Nanobody design against a phasin domain-containing protein

The target is a phasin domain-containing protein from Phyllobacterium, possibly just one domain of it. The binding site is mostly helical, with hydrophobic side chains set among polar and charged ones.

Target sequence: MAIDWITTLQEQADFATQIAEDVNQTLDLPDLTPGQASRLYRTVEQGAQTFDRIIDEMEQHDLDVSLTAAAETIADVWTNLSVATANKVRVLQGLAPIEFPRSKDEA

Starting nanobody: EVQLVESGGGLVQPGGSLRLSCAASGFTFSDYYMSWVRQAPGKGLEWIGRIDEEDSTFYNPSLKSLVTISRDNSKNTLYLQMNSLRAEDTATYYCARLDGKSPIIFLVLDDDEYWGQGTTVTVSS

In silico complex, binder last:
Amino acid sequence: MAIDWITTLQEQADFATQIAEDVNQTLDLPDLTPGQASRLYRTVEQGAQTFDRIIDEMEQHDLDVSLTAAAETIADVWTNLSVATANKVRVLQGLAPIEFPRSKDEA
Amino acid sequence: EVQLVESGGGLVQPGGSLRLSCAASGFTFSDYYMSWVRQAPGKGLEWIGRIDEEDSTFYNPSLKSLVTISRDNSKNTLYLQMNSLRAEDTATYYCARLDGKSPIIFLVLDDDEYWGQGTTVTVSS
């Protein structure tokens, strides 16, 4: 296999960091509507799903524990963004925020 | 008045290439970050990449091997070159002006003033 996993994860981490900065700034906008928050949530979920496919491919290659740990850190960024955006939608609709369990870490 | 008009979409076979154009008017084109985003049917918006005032690019790493963004300031035109297209690249593609240093995701908030009507690319055998 010719995949450079170190470079791949570095690029994915840089991207996730940029998206997190943009999402957090957007969540602070004073006039954000429930519809806008819902589209933001769906965009975050699309990004999370794309990164999940990378995780699935890594699992096929029996990689070093340090690479797996780095990938889990990136996955946590996407999870935190999904939770933050979903809760913003709930709050804007007049609902209380909820705490979402992280699927793997909460066994 | 800011106007962005995308063109160049159409039907292409898998493995094919396509170049999309975005004609810009109503602002000093060279002073702004520009971006491409896409939306596949039934999916959320997917950010493709951006180009800054100094022509430095930053891409969604999951699409980096597929795409190249460039601009021609003398023609006020932004370009998206796409190669090795796959069925999953079927989407409507939008160009967007990033106002100042606004967050890239801000454009997904349905602000028509800063993005065009889109051009549709269909990748089908």

All structures and changes in binding here are computed, not measured at the bench. Numbering is sequential along each chain, with no antibody scheme, and residues are the binder's unless marked as the target's.

At the start, the framework meets target E11, Q12 and F15. In the CDR3 loop, P103, I104 and I105 gather around target D22, while D110 forms a salt bridge with target R39. Each design builds on the running best, and its mutations carry forward only if it is predicted to bind more strongly.

Q: What do I104->L + F106->H do in CDR3?

A: Expected binding is about the same. Leucine, an isomer of isoleucine, keeps the contacts with target I19 and D22 and adds target T43. Neither side chain at 106 steadily touches the target.

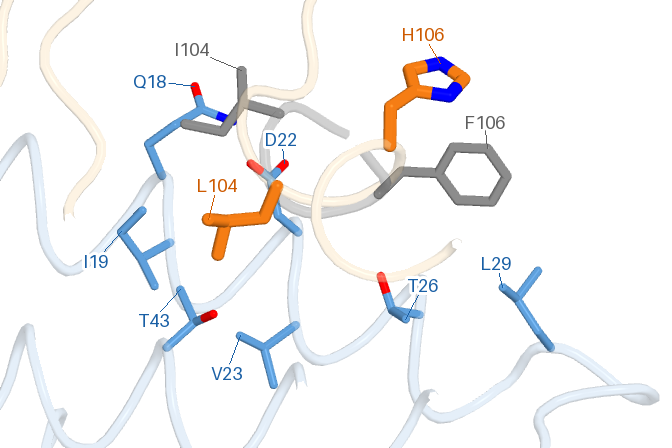
I104->L + F106->H near target I19, D22 and T43, with old side chains gray, new ones orange and target residues blue. Each close-up shows one of several predicted models, with close polar atoms joined by dashes; the discussion ignores those that don't recur across predictions.

Q: How about D31->S + P103->I, in CDR1 and CDR3?

A: This design is expected to be a comparable binder. Position 31 makes no steady contact. Isoleucine has the backbone NH that proline lacks, and I103 forms a backbone hydrogen bond with target D22 while resting against target I19.

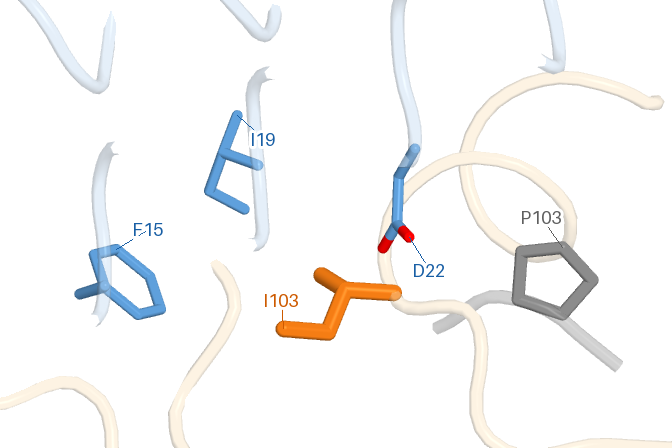
P103->I beside target F15, I19 and D22, with the old binder overlaid on the new pose.

Q: And E54->D + P103->I, in CDR2 and CDR3?

A: This is expected to be a stronger binder, and it becomes the running best. As in the previous design, I103 meets target I19 and D22, while V108 gains packing against target L40 and a backbone hydrogen bond to target R39. Position 54 has no steady contact, so the contacts leave the different outcomes unexplained.

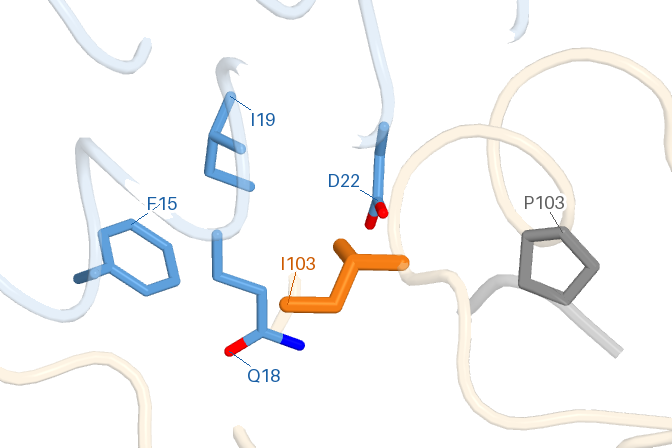
P103->I beside target F15, Q18, I19 and D22, with the old binder superimposed on the new pose.

Q: Within CDR3, what follows from I104->V + L107->F?

A: We expect a weaker binder. I104 spans target I19, D22, V23, T26 and L40, but the shorter valine retains only target D22. F107 loses leucine's light touch on target R39 and T43. Reduced hydrophobic packing is a likely cause.

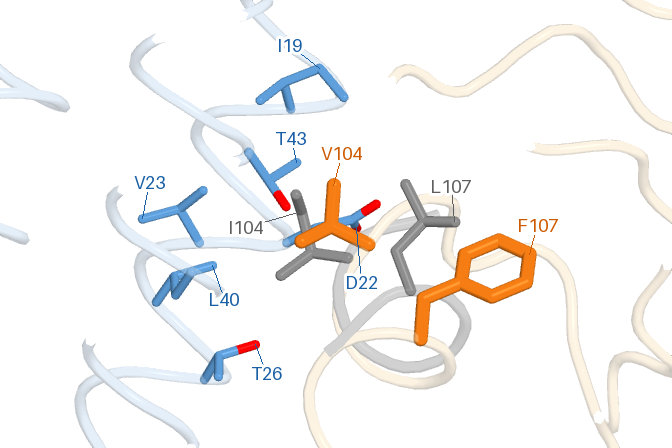
I104->V + L107->F among target I19, D22, V23, L40 and T43.

Q: What happens with I103->H + D111->Q?

A: The design is expected to be a much weaker binder. Histidine hydrogen-bonds to target Q18 and D22 but leaves target I19, and position 111 has no steady contact either way. Extra hydrogen bonds need not improve a design.

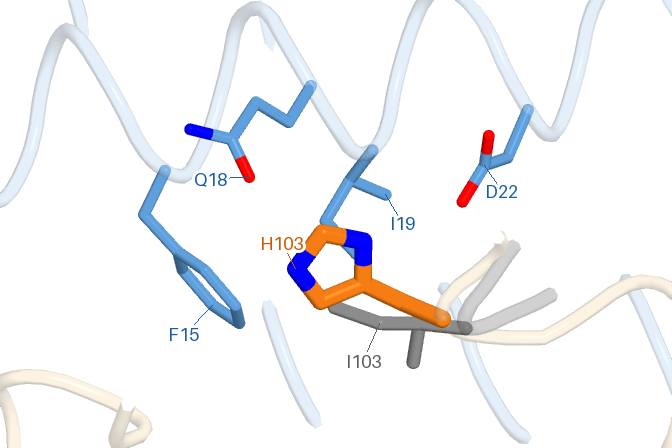
I103->H next to target Q18, I19 and D22.

Q: Suppose two side chains trade places, as I103->V + V108->I?

A: A weaker binder is expected. V103 keeps isoleucine's contacts. V108 lies against target Q36 and L40, whereas I108 only grazes target T26 and Q36 and loses the backbone bond to target R39. The extra carbon may fit poorly.

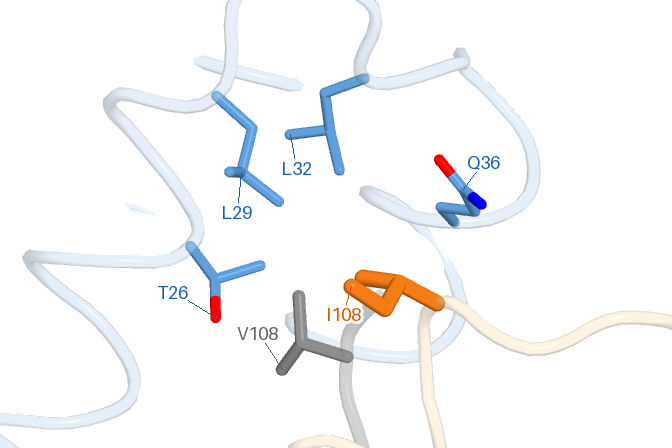
V108->I near target T26 and Q36, with the old binder overlaid on the new pose.

Q: Where do S102->A + V108->W lead?

A: They are expected to give a much weaker binder. Alanine lacks the hydroxyl that bonds serine to target D22. Tryptophan touches more of the target than valine, yet gives up the backbone bond to target R39. Either loss could matter.

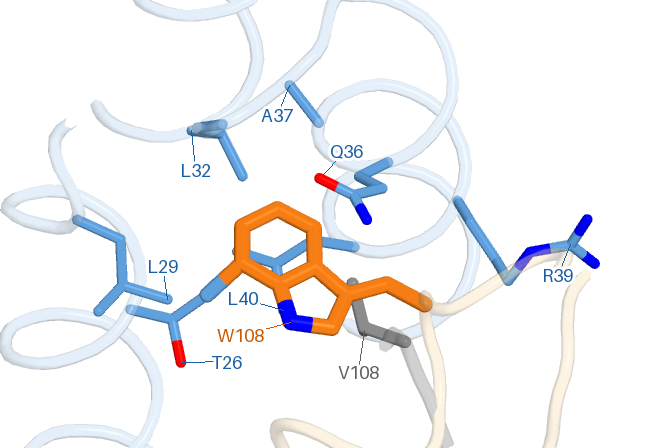
V108->W among target T26, Q36, R39 and L40.

Q: What of I105->V + L107->F?

A: This one is expected to be a weaker binder. Before and after, position 105 just brushes target T26 and position 107 target R39, so the contacts offer little explanation.

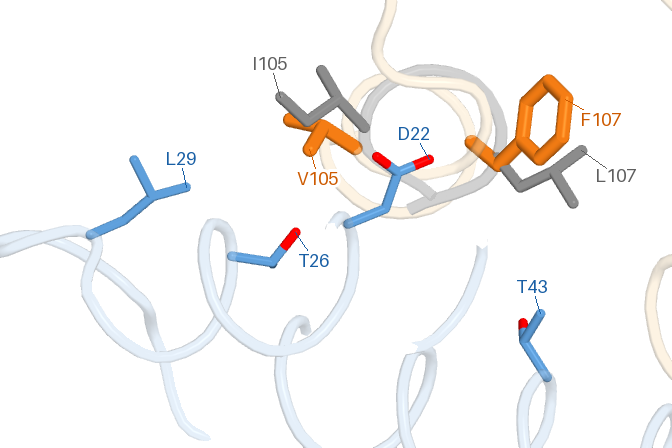
I105->V + L107->F near target D22, T26, L29 and T43.

Q: How do S102->N + I105->L fare?

A: We expect a stronger binder, and both mutations join the running best. N102 exchanges serine's bond to target D22 for packing there and a hydrogen bond to target Q25. L105 lightly touches target L29 as well as T26. Longer reach may help at either position.

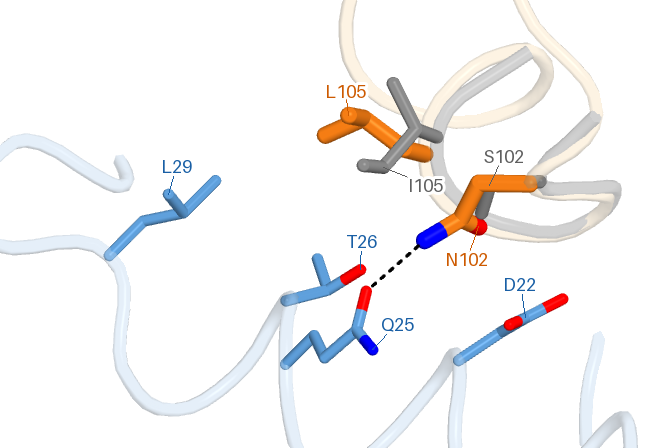
S102->N + I105->L alongside target D22, Q25, T26 and L29.

Q: What comes of I103->L + L109->F?

A: Expected binding hardly changes. L103 keeps isoleucine's contacts and adds target Q18, while position 109 remains marginal near target Q36. Nearby gains and losses may cancel: L107 engages target R39 and T43, but I104 leaves target I19.

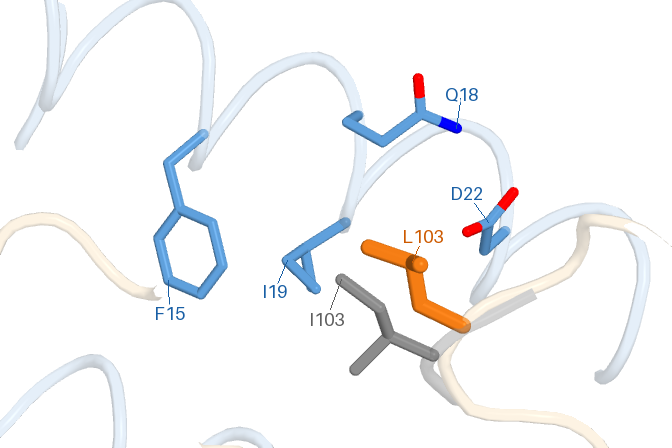
I103->L beside target Q18, I19 and D22.

Q: What if we make L98->D + D110->L?

A: The result is expected to be a stronger binder and becomes the running best. By this stage D110 has no steady salt bridge, whereas leucine lies against target R39, plausibly along the arginine's hydrocarbon stem. N102 also gains a bond to the backbone of target D22, though I103 leaves target I19. Position 98 makes no steady contact but could act indirectly.

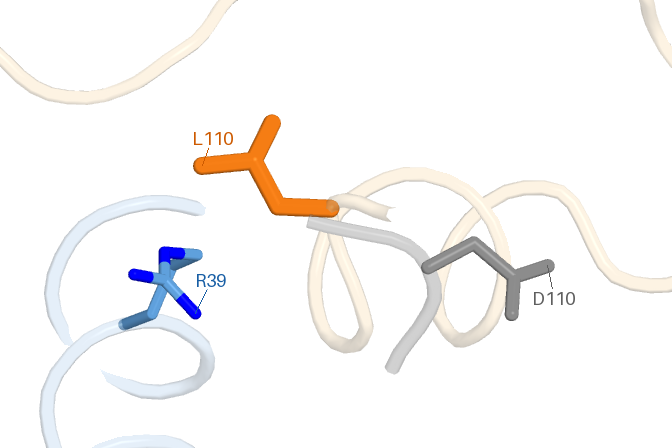
D110->L with target R39.

Q: What is the effect of I103->E + I104->Y?

A: A much weaker binder is expected. E103 loses the backbone bond to target D22 and brings a like charge toward it. Tyrosine meets target F15 and Q18 in place of V23 and T26, perhaps because its ring is too large for isoleucine's spot.

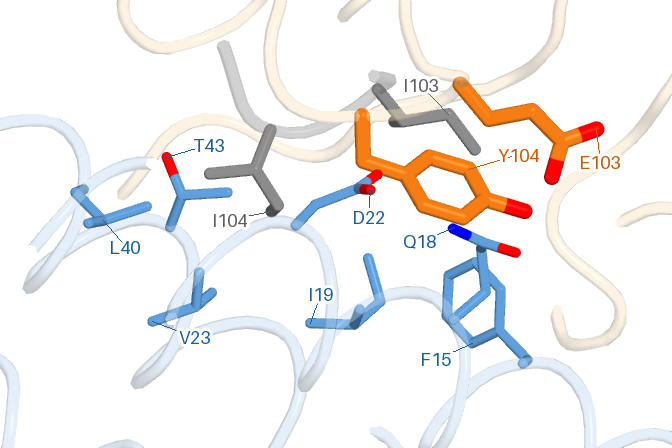
I103->E + I104->Y among target F15, Q18, I19, D22 and V23.

Q: How do V108->L + L110->R compare?

A: The design is expected to be a weaker binder. L108 still packs but lacks the backbone bond to target R39. R110 loses leucine's contact with that same arginine, possibly through repulsion between positive charges.

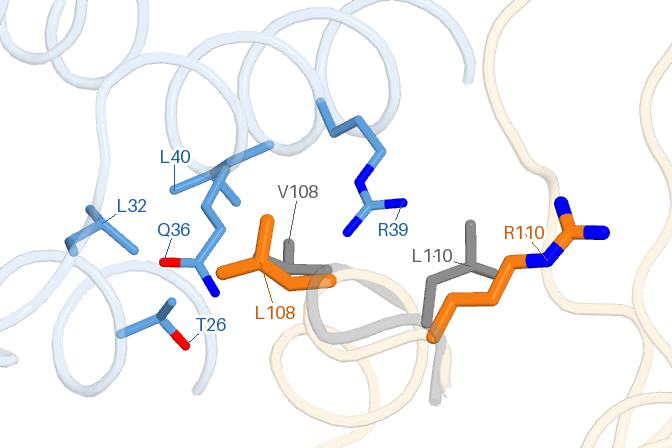
V108->L + L110->R near target Q36, R39 and L40.

Q: And I104->L + L110->N?

A: We expect a much weaker binder. L104 trades target T26 for L40, and polar N110 lets go of target R39. The earlier tolerance of I104->L points toward position 110, though that was in a different background.

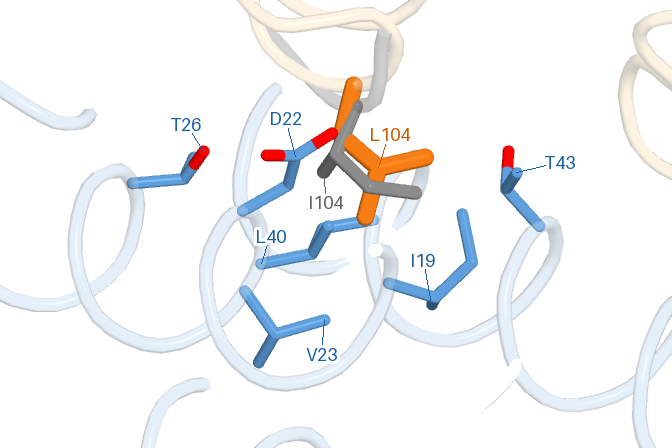
I104->L among target I19, D22, V23, T26 and L40.

Q: What do N102->D + V108->Y bring?

A: This is expected to be a much weaker binder. Aspartate loses asparagine's hydrogen bonds and sets a negative charge beside target D22. Bulky Y108 only skims target Q36 and R39, and L110 loses its packing. Both repulsion and poor fit may contribute.

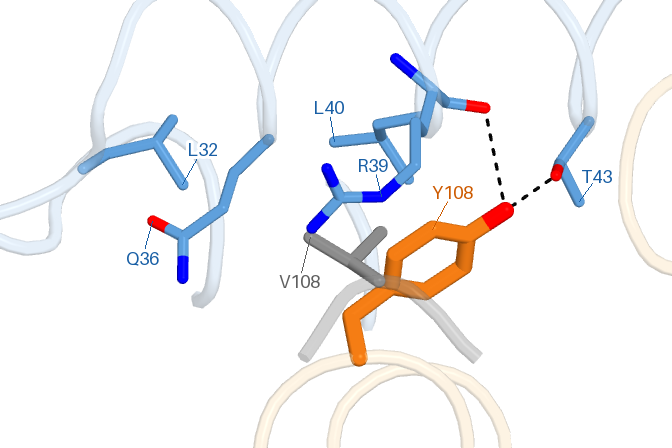
V108->Y near target Q36, R39 and L40.

Q: What about N102->R + I103->N?

A: A much weaker binder is expected. Despite its complementary charge, arginine only grazes target D22, and the hydrogen bonds from both positions disappear. I104 also leaves target D22 and V23, suggesting that local fit matters more than charge pairing.

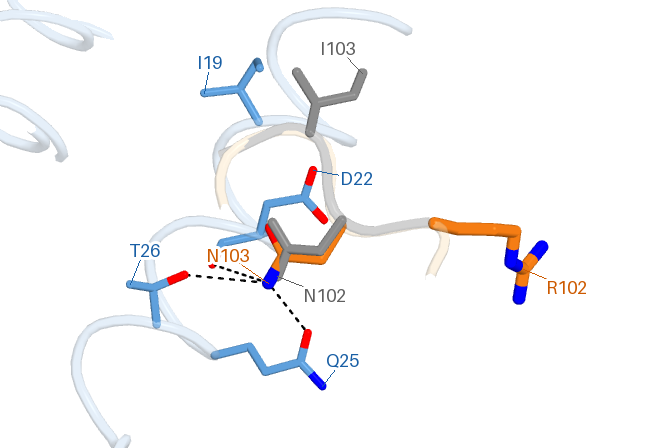
N102->R + I103->N beside target I19, D22, Q25 and T26.

Q: How does the nanobody respond to L107->D + V108->E?

A: It is expected to be a much weaker binder. Neither acid finds a steady partner, even though the old residues both touch positively charged target R39. Valine's packing and backbone bond vanish and the pose shifts, perhaps because carboxylates are costly to bury near target L40.

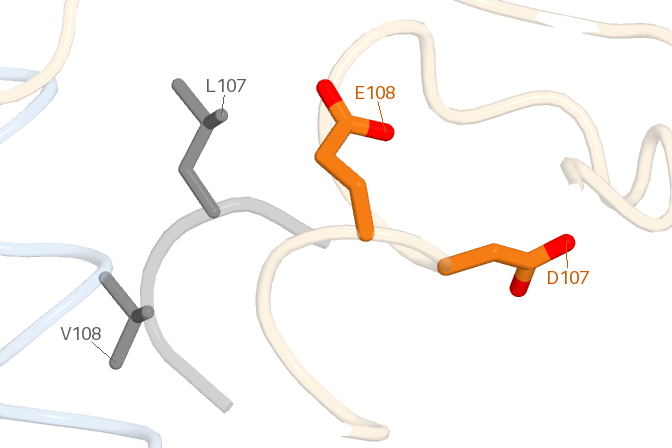
L107->D + V108->E, with the old binder overlaid on the new pose and no target residue drawn.

The overall best carries E54->D + L98->D + S102->N + P103->I + I105->L + D110->L and is expected to be a much stronger binder than the start, with a confidently predicted interface.

Final sequence: EVQLVESGGGLVQPGGSLRLSCAASGFTFSDYYMSWVRQAPGKGLEWIGRIDEDDSTFYNPSLKSLVTISRDNSKNTLYLQMNSLRAEDTATYYCARDDGKNIILFLVLLDDEYWGQGTTVTVSS

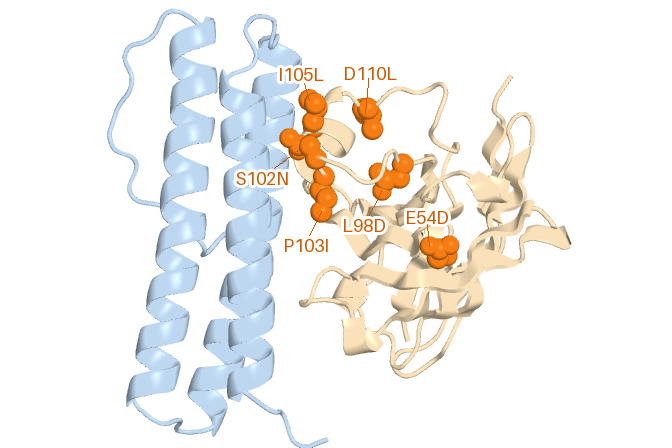
The final complex, with the target pale blue, the binder pale orange and side chains that differ from the start as orange spheres.

So what does this target want? In the modelled complex, the framework supplies a base that no mutation tests: W47, N60 and P61 surround target F15, K64 pairs with target E11, and S62, K43 and E46 hydrogen-bond to target Q12, R42 and T50, respectively.

In CDR3, the predictions favor a neutral asparagine at 102, bonding to target D22 and Q25, followed by aliphatic side chains. These are isoleucine or leucine at 103, with its backbone bonded to target D22; isoleucine at 104, against target I19, V23 and T26; and leucines at 105 and 110, against target L29 and R39. At 108 they favor compact valine, the only residue tried there that holds the backbone bond to target R39.

The predictions disfavor charges at 102, polar side chains at 103, a shorter or aromatic residue at 104, anything larger at 108, and polar replacements for L110. Because the mutations come in pairs, each of these single-position preferences remains an inference.